User: The target is a NIPSNAP domain-containing protein from Paenibacillus.

Target sequence: MLFELRVYHVNTGKMQALQNRFKNHVIDLFMKHDMKVTQFWEDIEDSNSRLFYVVEHANMEMRNLNYERFCNDPEWVEIKRLTELDGPLVIKQESIFMKNVSFFENK

Starting minibinder: MSPEEMTDAELEALARRLIRRIQDERTSEEEEDEAYEQLNAVYKEVFRRDPRGELAWKLSHWTSEVFGP

This is the structural model for those sequences.
Amino acid sequence: MLFELRVYHVNTGKMQALQNRFKNHVIDLFMKHDMKVTQFWEDIEDSNSRLFYVVEHANMEMRNLNYERFCNDPEWVEIKRLTELDGPLVIKQESIFMKNVSFFENK
Amino acid sequence: MSPEEMTDAELEALARRLIRRIQDERTSEEEEDEAYEQLNAVYKEVFRRDPRGELAWKLSHWTSEVFGP
């Protein structure tokens, strides 16, 4: 099992728009492309303006296939365009790939 | 040259170069941050010109990999 921590640095004034896009569209589109997300977080300090979530993948090969399929989905491309008419919602994105640790299994 | 002074073809070519730079593992953190800043500016100018045009669609598509959903 592969886990991907995704961190978004959000453009000024765009956090609500970004969270609405996830709520109304992206979670379902991820599920359509076999990408599972269970929880989102944002910074305790609003001035940092970051959104966090973890995606579960079977392995790196499947992550790359599923994410590419998502990125090429015309439904997603149009939603991104429509929500970014006044500029990108995100300044920059980071991905950190992680695996389970053996000491904390199935608890 | 600022994005406002560039042709659509020049903006397209610049956006593609910036995306490749962001995705290149050899790019320093400082160079990556600069590329993101430039890409944000290019994106804004393309959308200002024609948010329903072919180039705006291309940028929406291509930046999915670097801006995430």
């Amino acid at each position: 099992m592969l886990f991907e921590l995704r961190v978004y640095h959000v453009n000024t004034g765009k956090m609500q728009a970004l969270q609405n896009r996830f709520k109304n569209h992206v979670i379902d589109l991820f599920m359509k492309h076999d990408m599972k997300v269970t929880q989102f977080w944002e910074d305790i300090e609003d001035s940092n303006s970051r959104l966090f979530y973890v995606v579960e993948h079977a392995n790196m090969e499947m992550r790359n296939l599923n994410y590419e399929r998502f990125c090429n989905d015309p439904e997603w491309v149009e939603i991104k365009r429509l929500t970014e008419l006044d500029g990108p919602l995100v300044i920059k994105q980071e991905s950190i790939f992680m695996k389970n640790v053996s000491f904390f299994e199935n608890k | 040259m600022s994005p406002e002074e560039m042709t659509d073809a020049e903006l397209e070519a610049l956006a593609r170069r910036l995306i490749r730079r962001i995705q290149d593992e050899r790019t320093s953190e400082e160079e990556e941050d600069e590329a993101y800043e430039q890409l944000n500016a290019v994106y804004k100018e393309v959308f200002r010109r024609d948010p329903r045009g072919e180039l705006a669609w291309k940028l929406s598509h291509w930046t999915s990999e670097v801006f995430g959903p």

All structures and binding outcomes here are computed predictions, not measurements. What's the likely effect of P69G in the binder?

Reply: Likely a large loss in binding. The binder's loop residue Pro69 nestles among the target's Phe22, Val26, Phe30, Tyr67, Phe70 and Trp76. With glycine, no reliable bound arrangement emerges, probably because nothing fills that hydrophobic pocket and the loop is floppier. The starting sequence remains the working design.

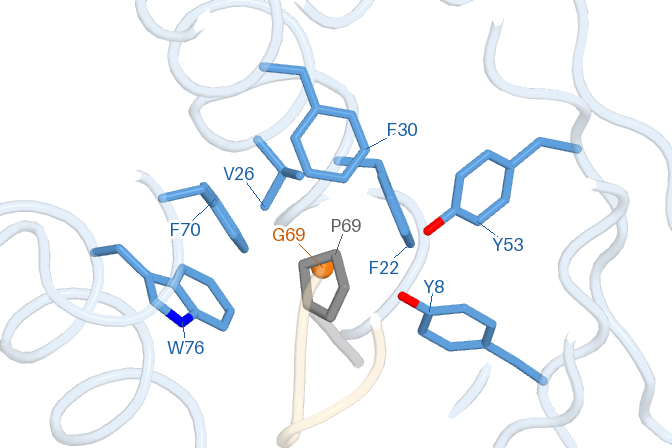
P69G is shown with target Phe22, Val26, Phe30 and Trp76, with the old side chain gray, the new residue orange and the target's residues blue. Throughout, dashed lines are the polar contacts of just the one model drawn; only those that persist from model to model count as bonds in the text.

User: Any binding penalty from E32K, D33A and F67Y together?

Reply: Yes, a heavy predicted penalty. In binder helix 2, Glu32 only grazes target Lys92, while Asp33 forms a salt bridge with it. In helix 3, Phe67 rests against target Pro88 and Ile91. The mutant cannot be placed with confidence. Losing the bridge may matter, but no substitution can be blamed individually.

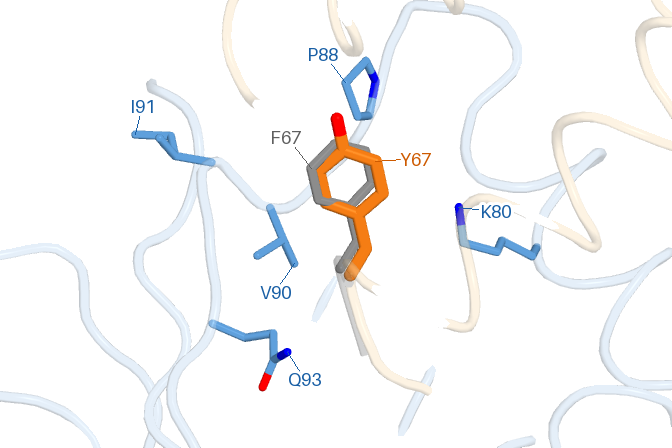
F67Y is shown with target Pro88, Val90 and Ile91.

User: Is it correct to say that Y43H outperforms the working design?

Reply: Correct; it is predicted to bind better. Tyr43, in binder helix 2, hydrogen-bonds to target Lys80 and Glu84. Histidine bonds to the Glu84 backbone instead and still lies against Glu84, Gly87 and Pro88, so the smaller ring may fit this loop better. Binder Asn40 also gains contact with target Pro88, while binder Phe67 leaves Pro88 for Val90 and Lys92. Y43H joins the working design.

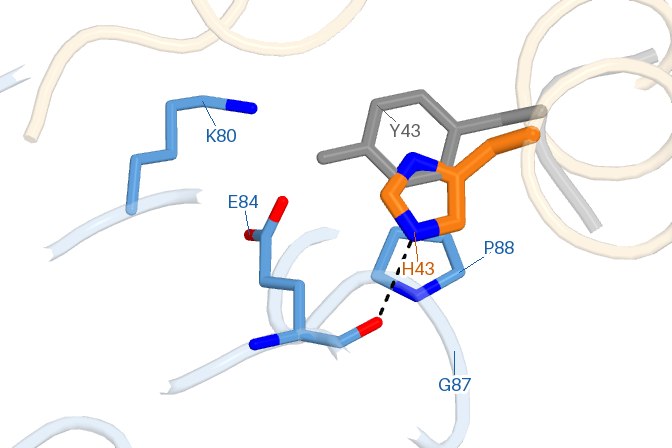
Y43H is shown with target Lys80, Glu84, Gly87 and Pro88.

User: Assess whether Y36K damages binding.

Reply: It does; predicted binding suffers badly. Tyr36, in binder helix 2, leans on target Lys92. Lysine removes the ring and could bring two positive charges together, and the mutant finds no convincing pose.

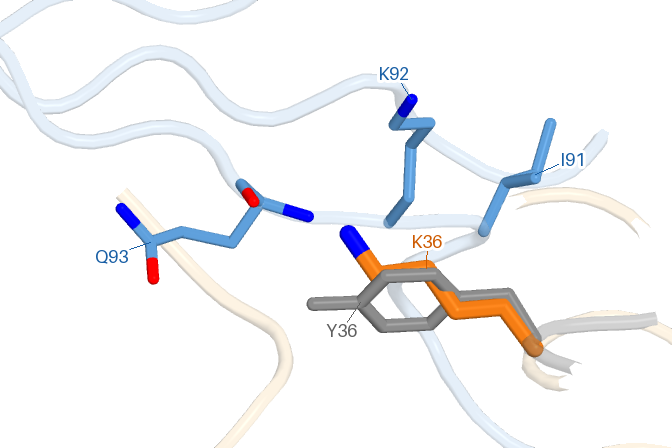
Y36K is overlaid on the earlier design's pose, beside target Ile91, Lys92 and Gln93.

User: Sort H43R into stronger binder, weaker binder or no change.

Reply: A much weaker binder, as modelled. Arginine forms a salt bridge with target Glu84 and still touches Pro88, but gives up histidine's backbone bond and its packing against Glu84 and Gly87. It also approaches the positive target Lys80. Binder Pro69 picks up target Tyr8, while binder Asn40 and Lys44 lose target Asn11 and Pro88, respectively. The bridge apparently cannot offset these costs, so His43 stays.

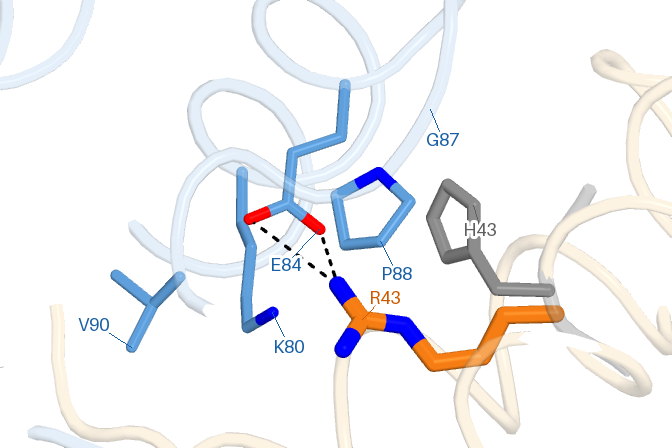
H43R is shown with target Lys80, Glu84 and Pro88.

User: Is binding lost with Y36L?

Reply: Yes, predicted binding declines sharply, leaving no dependable pose. Leucine is uncharged, so repulsion alone cannot explain both substitutions at binder position 36. Tyrosine's broad, flat ring probably supports the long side chain of target Lys92 better than either replacement.

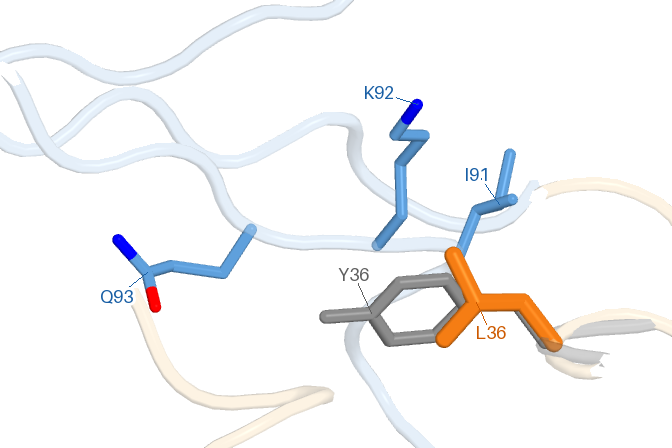
Y36L is overlaid on the earlier design's pose, beside target Ile91, Lys92 and Gln93.

User: What's the likely effect of R52E, T63P and F67N together?

Reply: Likely a large loss, with no credible complex. The binder's loop residue Arg52 only brushes target Arg81. In helix 3, Thr63 hydrogen-bonds to target Lys80, and Phe67 covers target Val90, Ile91 and Lys92. Proline could distort the helix and asparagine removes hydrophobic surface, but the effects cannot be separated.

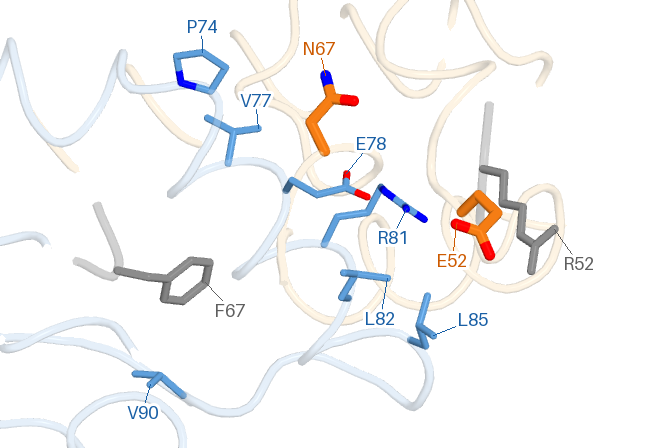
F67N and R52E are overlaid on the earlier design's pose, with target Glu78, Arg81 and Val90.

User: Any binding penalty from W57E?

Reply: Yes, a penalty is expected. Trp57, in binder helix 3, spreads over Pro74, Val77 and Glu78 on a target helix. Glutamate scarcely reaches target Val77 and Arg81, which suggests that this patch needs a broad, largely nonpolar partner.

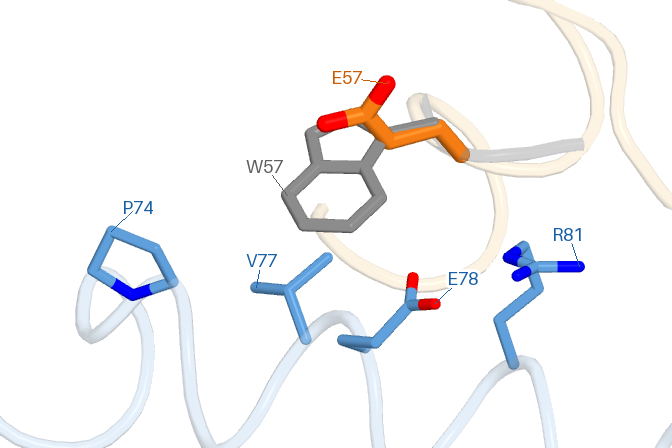
W57E is shown with target Pro74, Val77, Glu78 and Arg81.

User: Is it correct that F67M outperforms the working design?

Reply: Correct; its computed binding is stronger. Binder Phe67 contacts target Val90, Ile91 and Lys92, whereas methionine settles against Pro88. A flexible hydrophobic chain may suit that loop, though the contacts alone do not explain the gain. F67M is carried forward with Y43H.

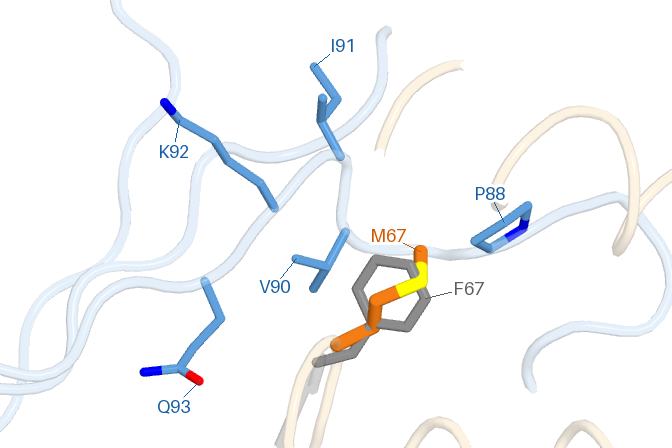
F67M is shown with target Pro88, Val90, Ile91 and Lys92.

User: Assess whether S64D damages binding.

Reply: It does, severely, in the prediction. Ser64, in binder helix 3, touches target Cys71 and hydrogen-bonds to Trp76 and, through its own backbone, Tyr67. Aspartate keeps all this and adds a salt bridge to target Lys80. Despite further new contacts elsewhere, binder His43 loses the target's Glu84 backbone and Gly87, and binder Lys44 loses Pro88. The larger, charged group may unsettle the neighboring fit.

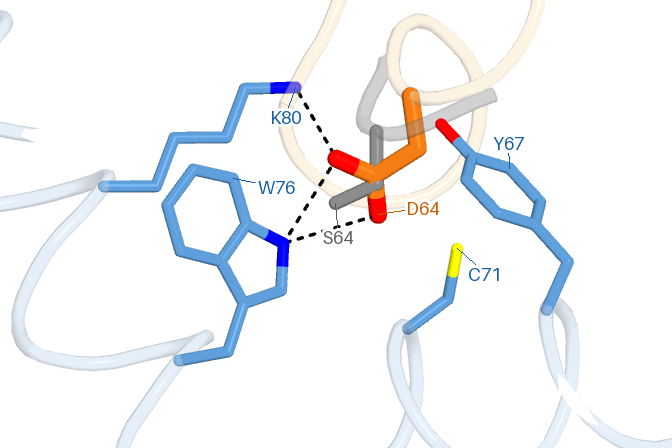
S64D is shown with target Tyr67, Cys71, Trp76 and Lys80.

User: Where does T63S fall: stronger binder, weaker binder or no change?

Reply: A far weaker binder, by prediction. Thr63, in binder helix 3, hydrogen-bonds to target Lys80. Serine also has a hydroxyl, yet makes no lasting contact, and the binder sits differently. Threonine's methyl group may help hold the hydroxyl in position.

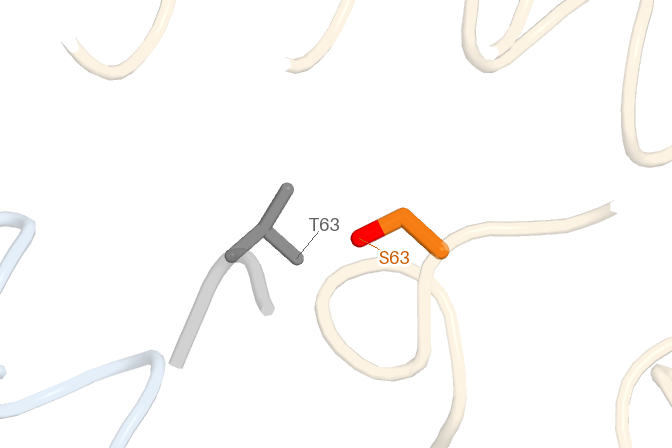
T63S is shown with the old binder overlaid on the new pose and no target residue near enough to draw.

User: Is binding lost with S60Q?

Reply: No, it is predicted to stay about the same. Ser60, in binder helix 3, rests on target Arg81. Glutamine keeps that contact, adds packing against Lys80 and hydrogen-bonds to Glu84 and the Lys80 backbone. The new bonds may only repay the cost of displacing water and ordering a longer chain. The working design keeps Ser60.

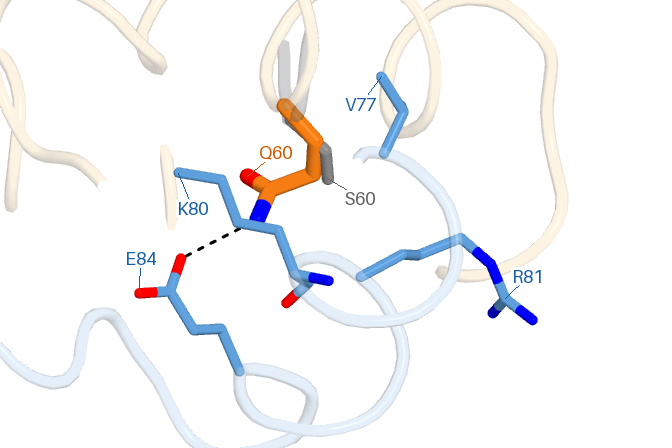
S60Q is shown with target Val77, Lys80, Arg81 and Glu84.

User: What's the likely effect of K44R?

Reply: Likely a large loss. Lys44, in binder helix 2, lies against target Pro88. Arginine has no persistent partner, and the binding pose changes. Since the charge is preserved, the shape of its bulkier tip may be the difficulty.

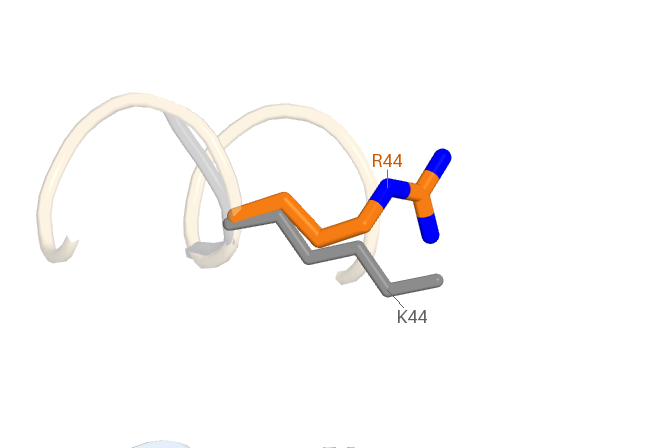
K44R is shown with the old binder overlaid on the new pose and no target residue near enough to draw.

User: Any binding penalty from F47R?

Reply: Yes, a steep computed penalty. Phe47, in binder helix 2, covers target Arg81, Glu84 and Leu85. Arginine retains only Arg81, adding a bond to its backbone. Binder Ser60 and Val66 gain contacts, but Asn40, His43 and Lys44 lose some. A nonpolar ring seems better suited to this surface than a positive charge.

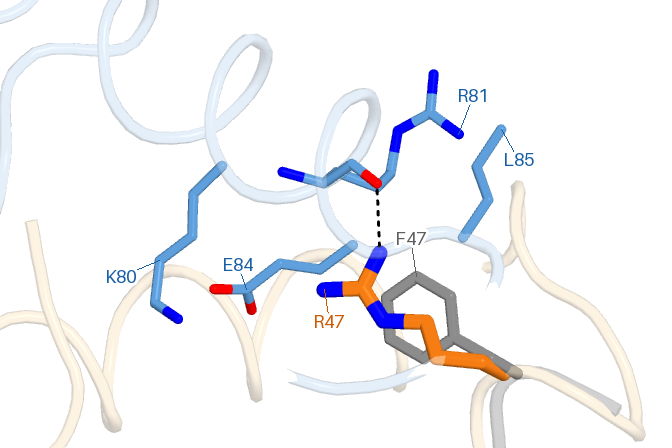
F47R is shown with target Arg81, Glu84 and Leu85.

User: Is it correct to say that V66F outperforms the working design?

Reply: Incorrect; it is predicted to underperform. Val66, in binder helix 3, just skims target Gln93. Phenylalanine brings a backbone-to-backbone bond there, but binder Tyr36 loses its bond to the Gln93 backbone, and binder Ser64 loses its bond to target Tyr67. The added bulk may nudge those neighbors out of place.

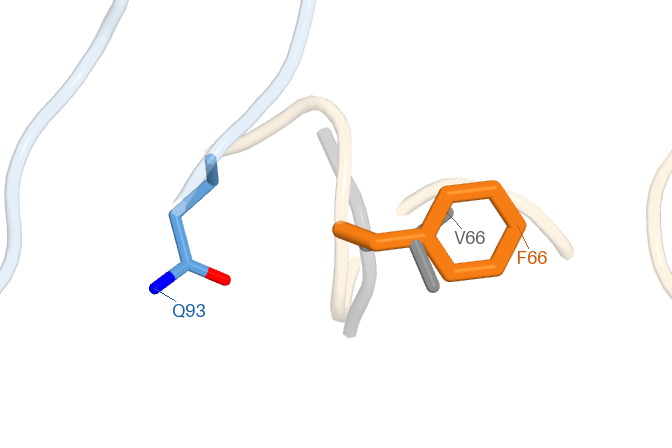
V66F is shown with target Gln93.

User: Assess whether combining D33L, Y36L and H43F damages binding.

Reply: It does; modelled binding suffers greatly, and no trustworthy pose remains. The binder gives up the side chains that bridge to target Lys92, support that lysine, and bond to the Gln93 and Glu84 backbones. Y36L is already very harmful alone, so the other two substitutions cannot be judged here.

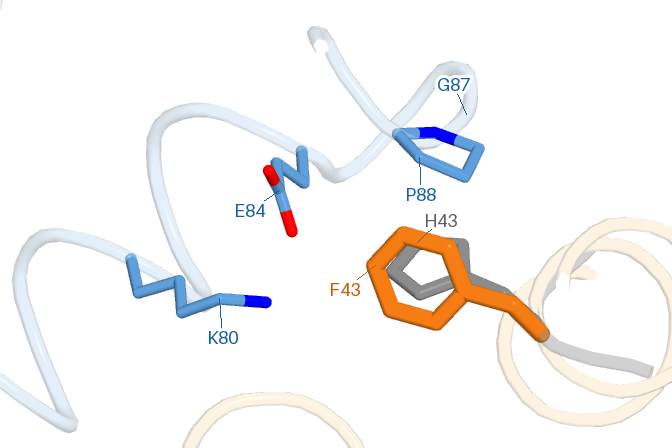
H43F is overlaid on the earlier design's pose, beside target Glu84, Gly87 and Pro88.

User: Sort the mutant with N40Y, H61K and E65I: stronger, weaker or no change?

Reply: A stronger binder, as predicted. In binder helix 2, Tyr40 keeps asparagine's contact with target Pro88 but drops its bonds to Asn11 and the Ile91 backbone. In helix 3, Lys61 preserves histidine's bond to target Asn72 and contact with Val77, and adds packing against Asn72. Binder Ile65, like the glutamate it replaces, hardly meets the target. Meanwhile, binder Lys44 trades target Pro88 for a salt bridge with Asp86. No single substitution can take the credit, and all three enter the working design.

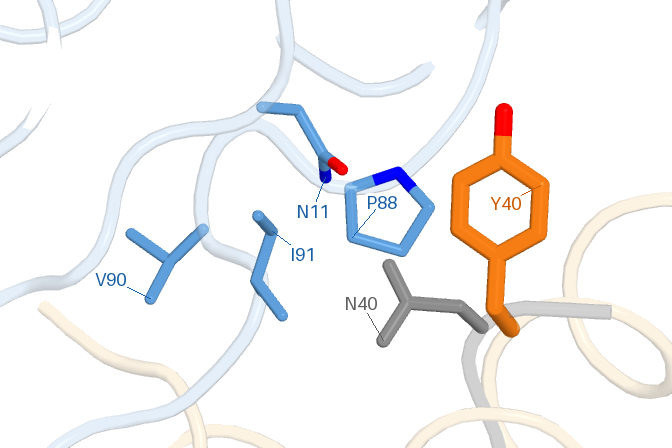
N40Y is shown with target Asn11, Pro88, Val90 and Ile91.

User: Is binding lost with H43R, K44Q and W57R together?

Reply: Yes, predicted binding declines. This time binder Arg43 keeps histidine's contacts. However, Gln44 loses the bridge to target Asp86, and Arg57 leaves target Pro74 and Val77 to sit near the like-charged Arg81. Binder Ser64 and Val66 gain contacts, while Lys61 loses its bond to target Asn72. The lost bridge and tryptophan packing are plausible causes, though this mutant isolates neither.

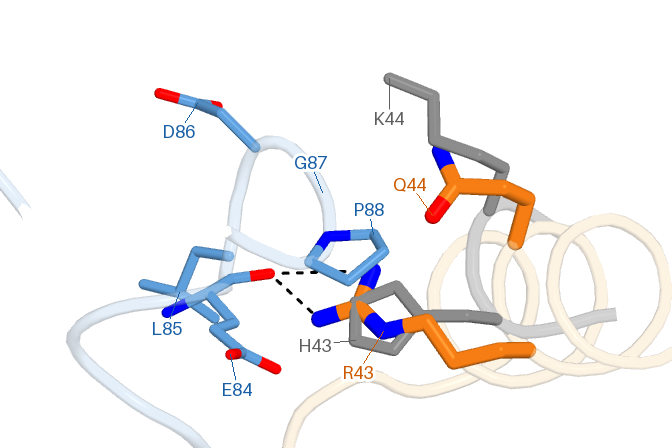
H43R and K44Q are shown with target Glu84, Asp86, Gly87 and Pro88.

User: Which design is best overall?

Reply: The one carrying N40Y, Y43H, H61K, E65I and F67M. It is predicted to bind far better than the start, with a confidently modelled interface.

Final sequence: MSPEEMTDAELEALARRLIRRIQDERTSEEEEDEAYEQLYAVHKEVFRRDPRGELAWKLSKWTSIVMGP

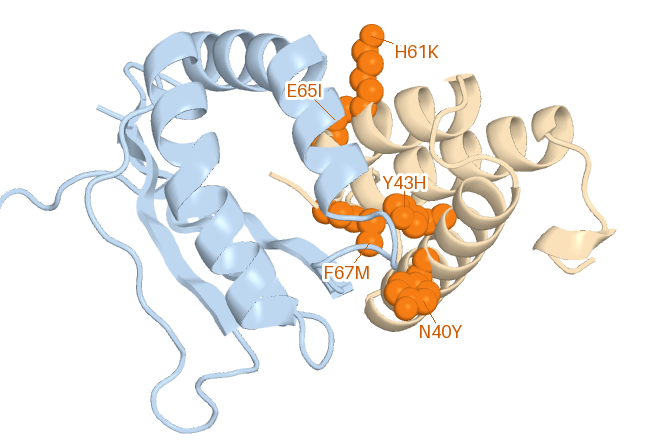
The final complex is shown with the target pale blue, the binder pale orange and the side chains that differ from the start as orange spheres.

User: What does this target want from a binder?

Reply: The predictions favor proline at binder position 69, filling the target's aromatic-rich pocket, with the neighboring Gly68 backbone bonding to target Arg6, Tyr8 and Tyr67.

Along binder helix 2, they favor tyrosine at 36 against target Lys92, alongside the salt bridge from binder Asp33. They also favor a compact histidine at 43 on the target's Glu84 backbone, lysine at 44 near target Asp86, and phenylalanine at 47 over target Arg81 and Leu85.

Along helix 3, they favor a broad tryptophan at 57, threonine at 63 for target Lys80, a small neutral serine at 64, and a flexible methionine at 67 against target Pro88. Binder Tyr40, Lys61 and Ile65 are supported only as a set, while position 60 accepts serine or glutamine.

The predictions argue against emptying the proline pocket, replacing the rings at 36, 47 or 57 with charged side chains, or adding bulk at 66. Even conservative swaps such as T63S and K44R can change the pose, and a new salt bridge is no guarantee of better predicted binding when the surrounding fit suffers.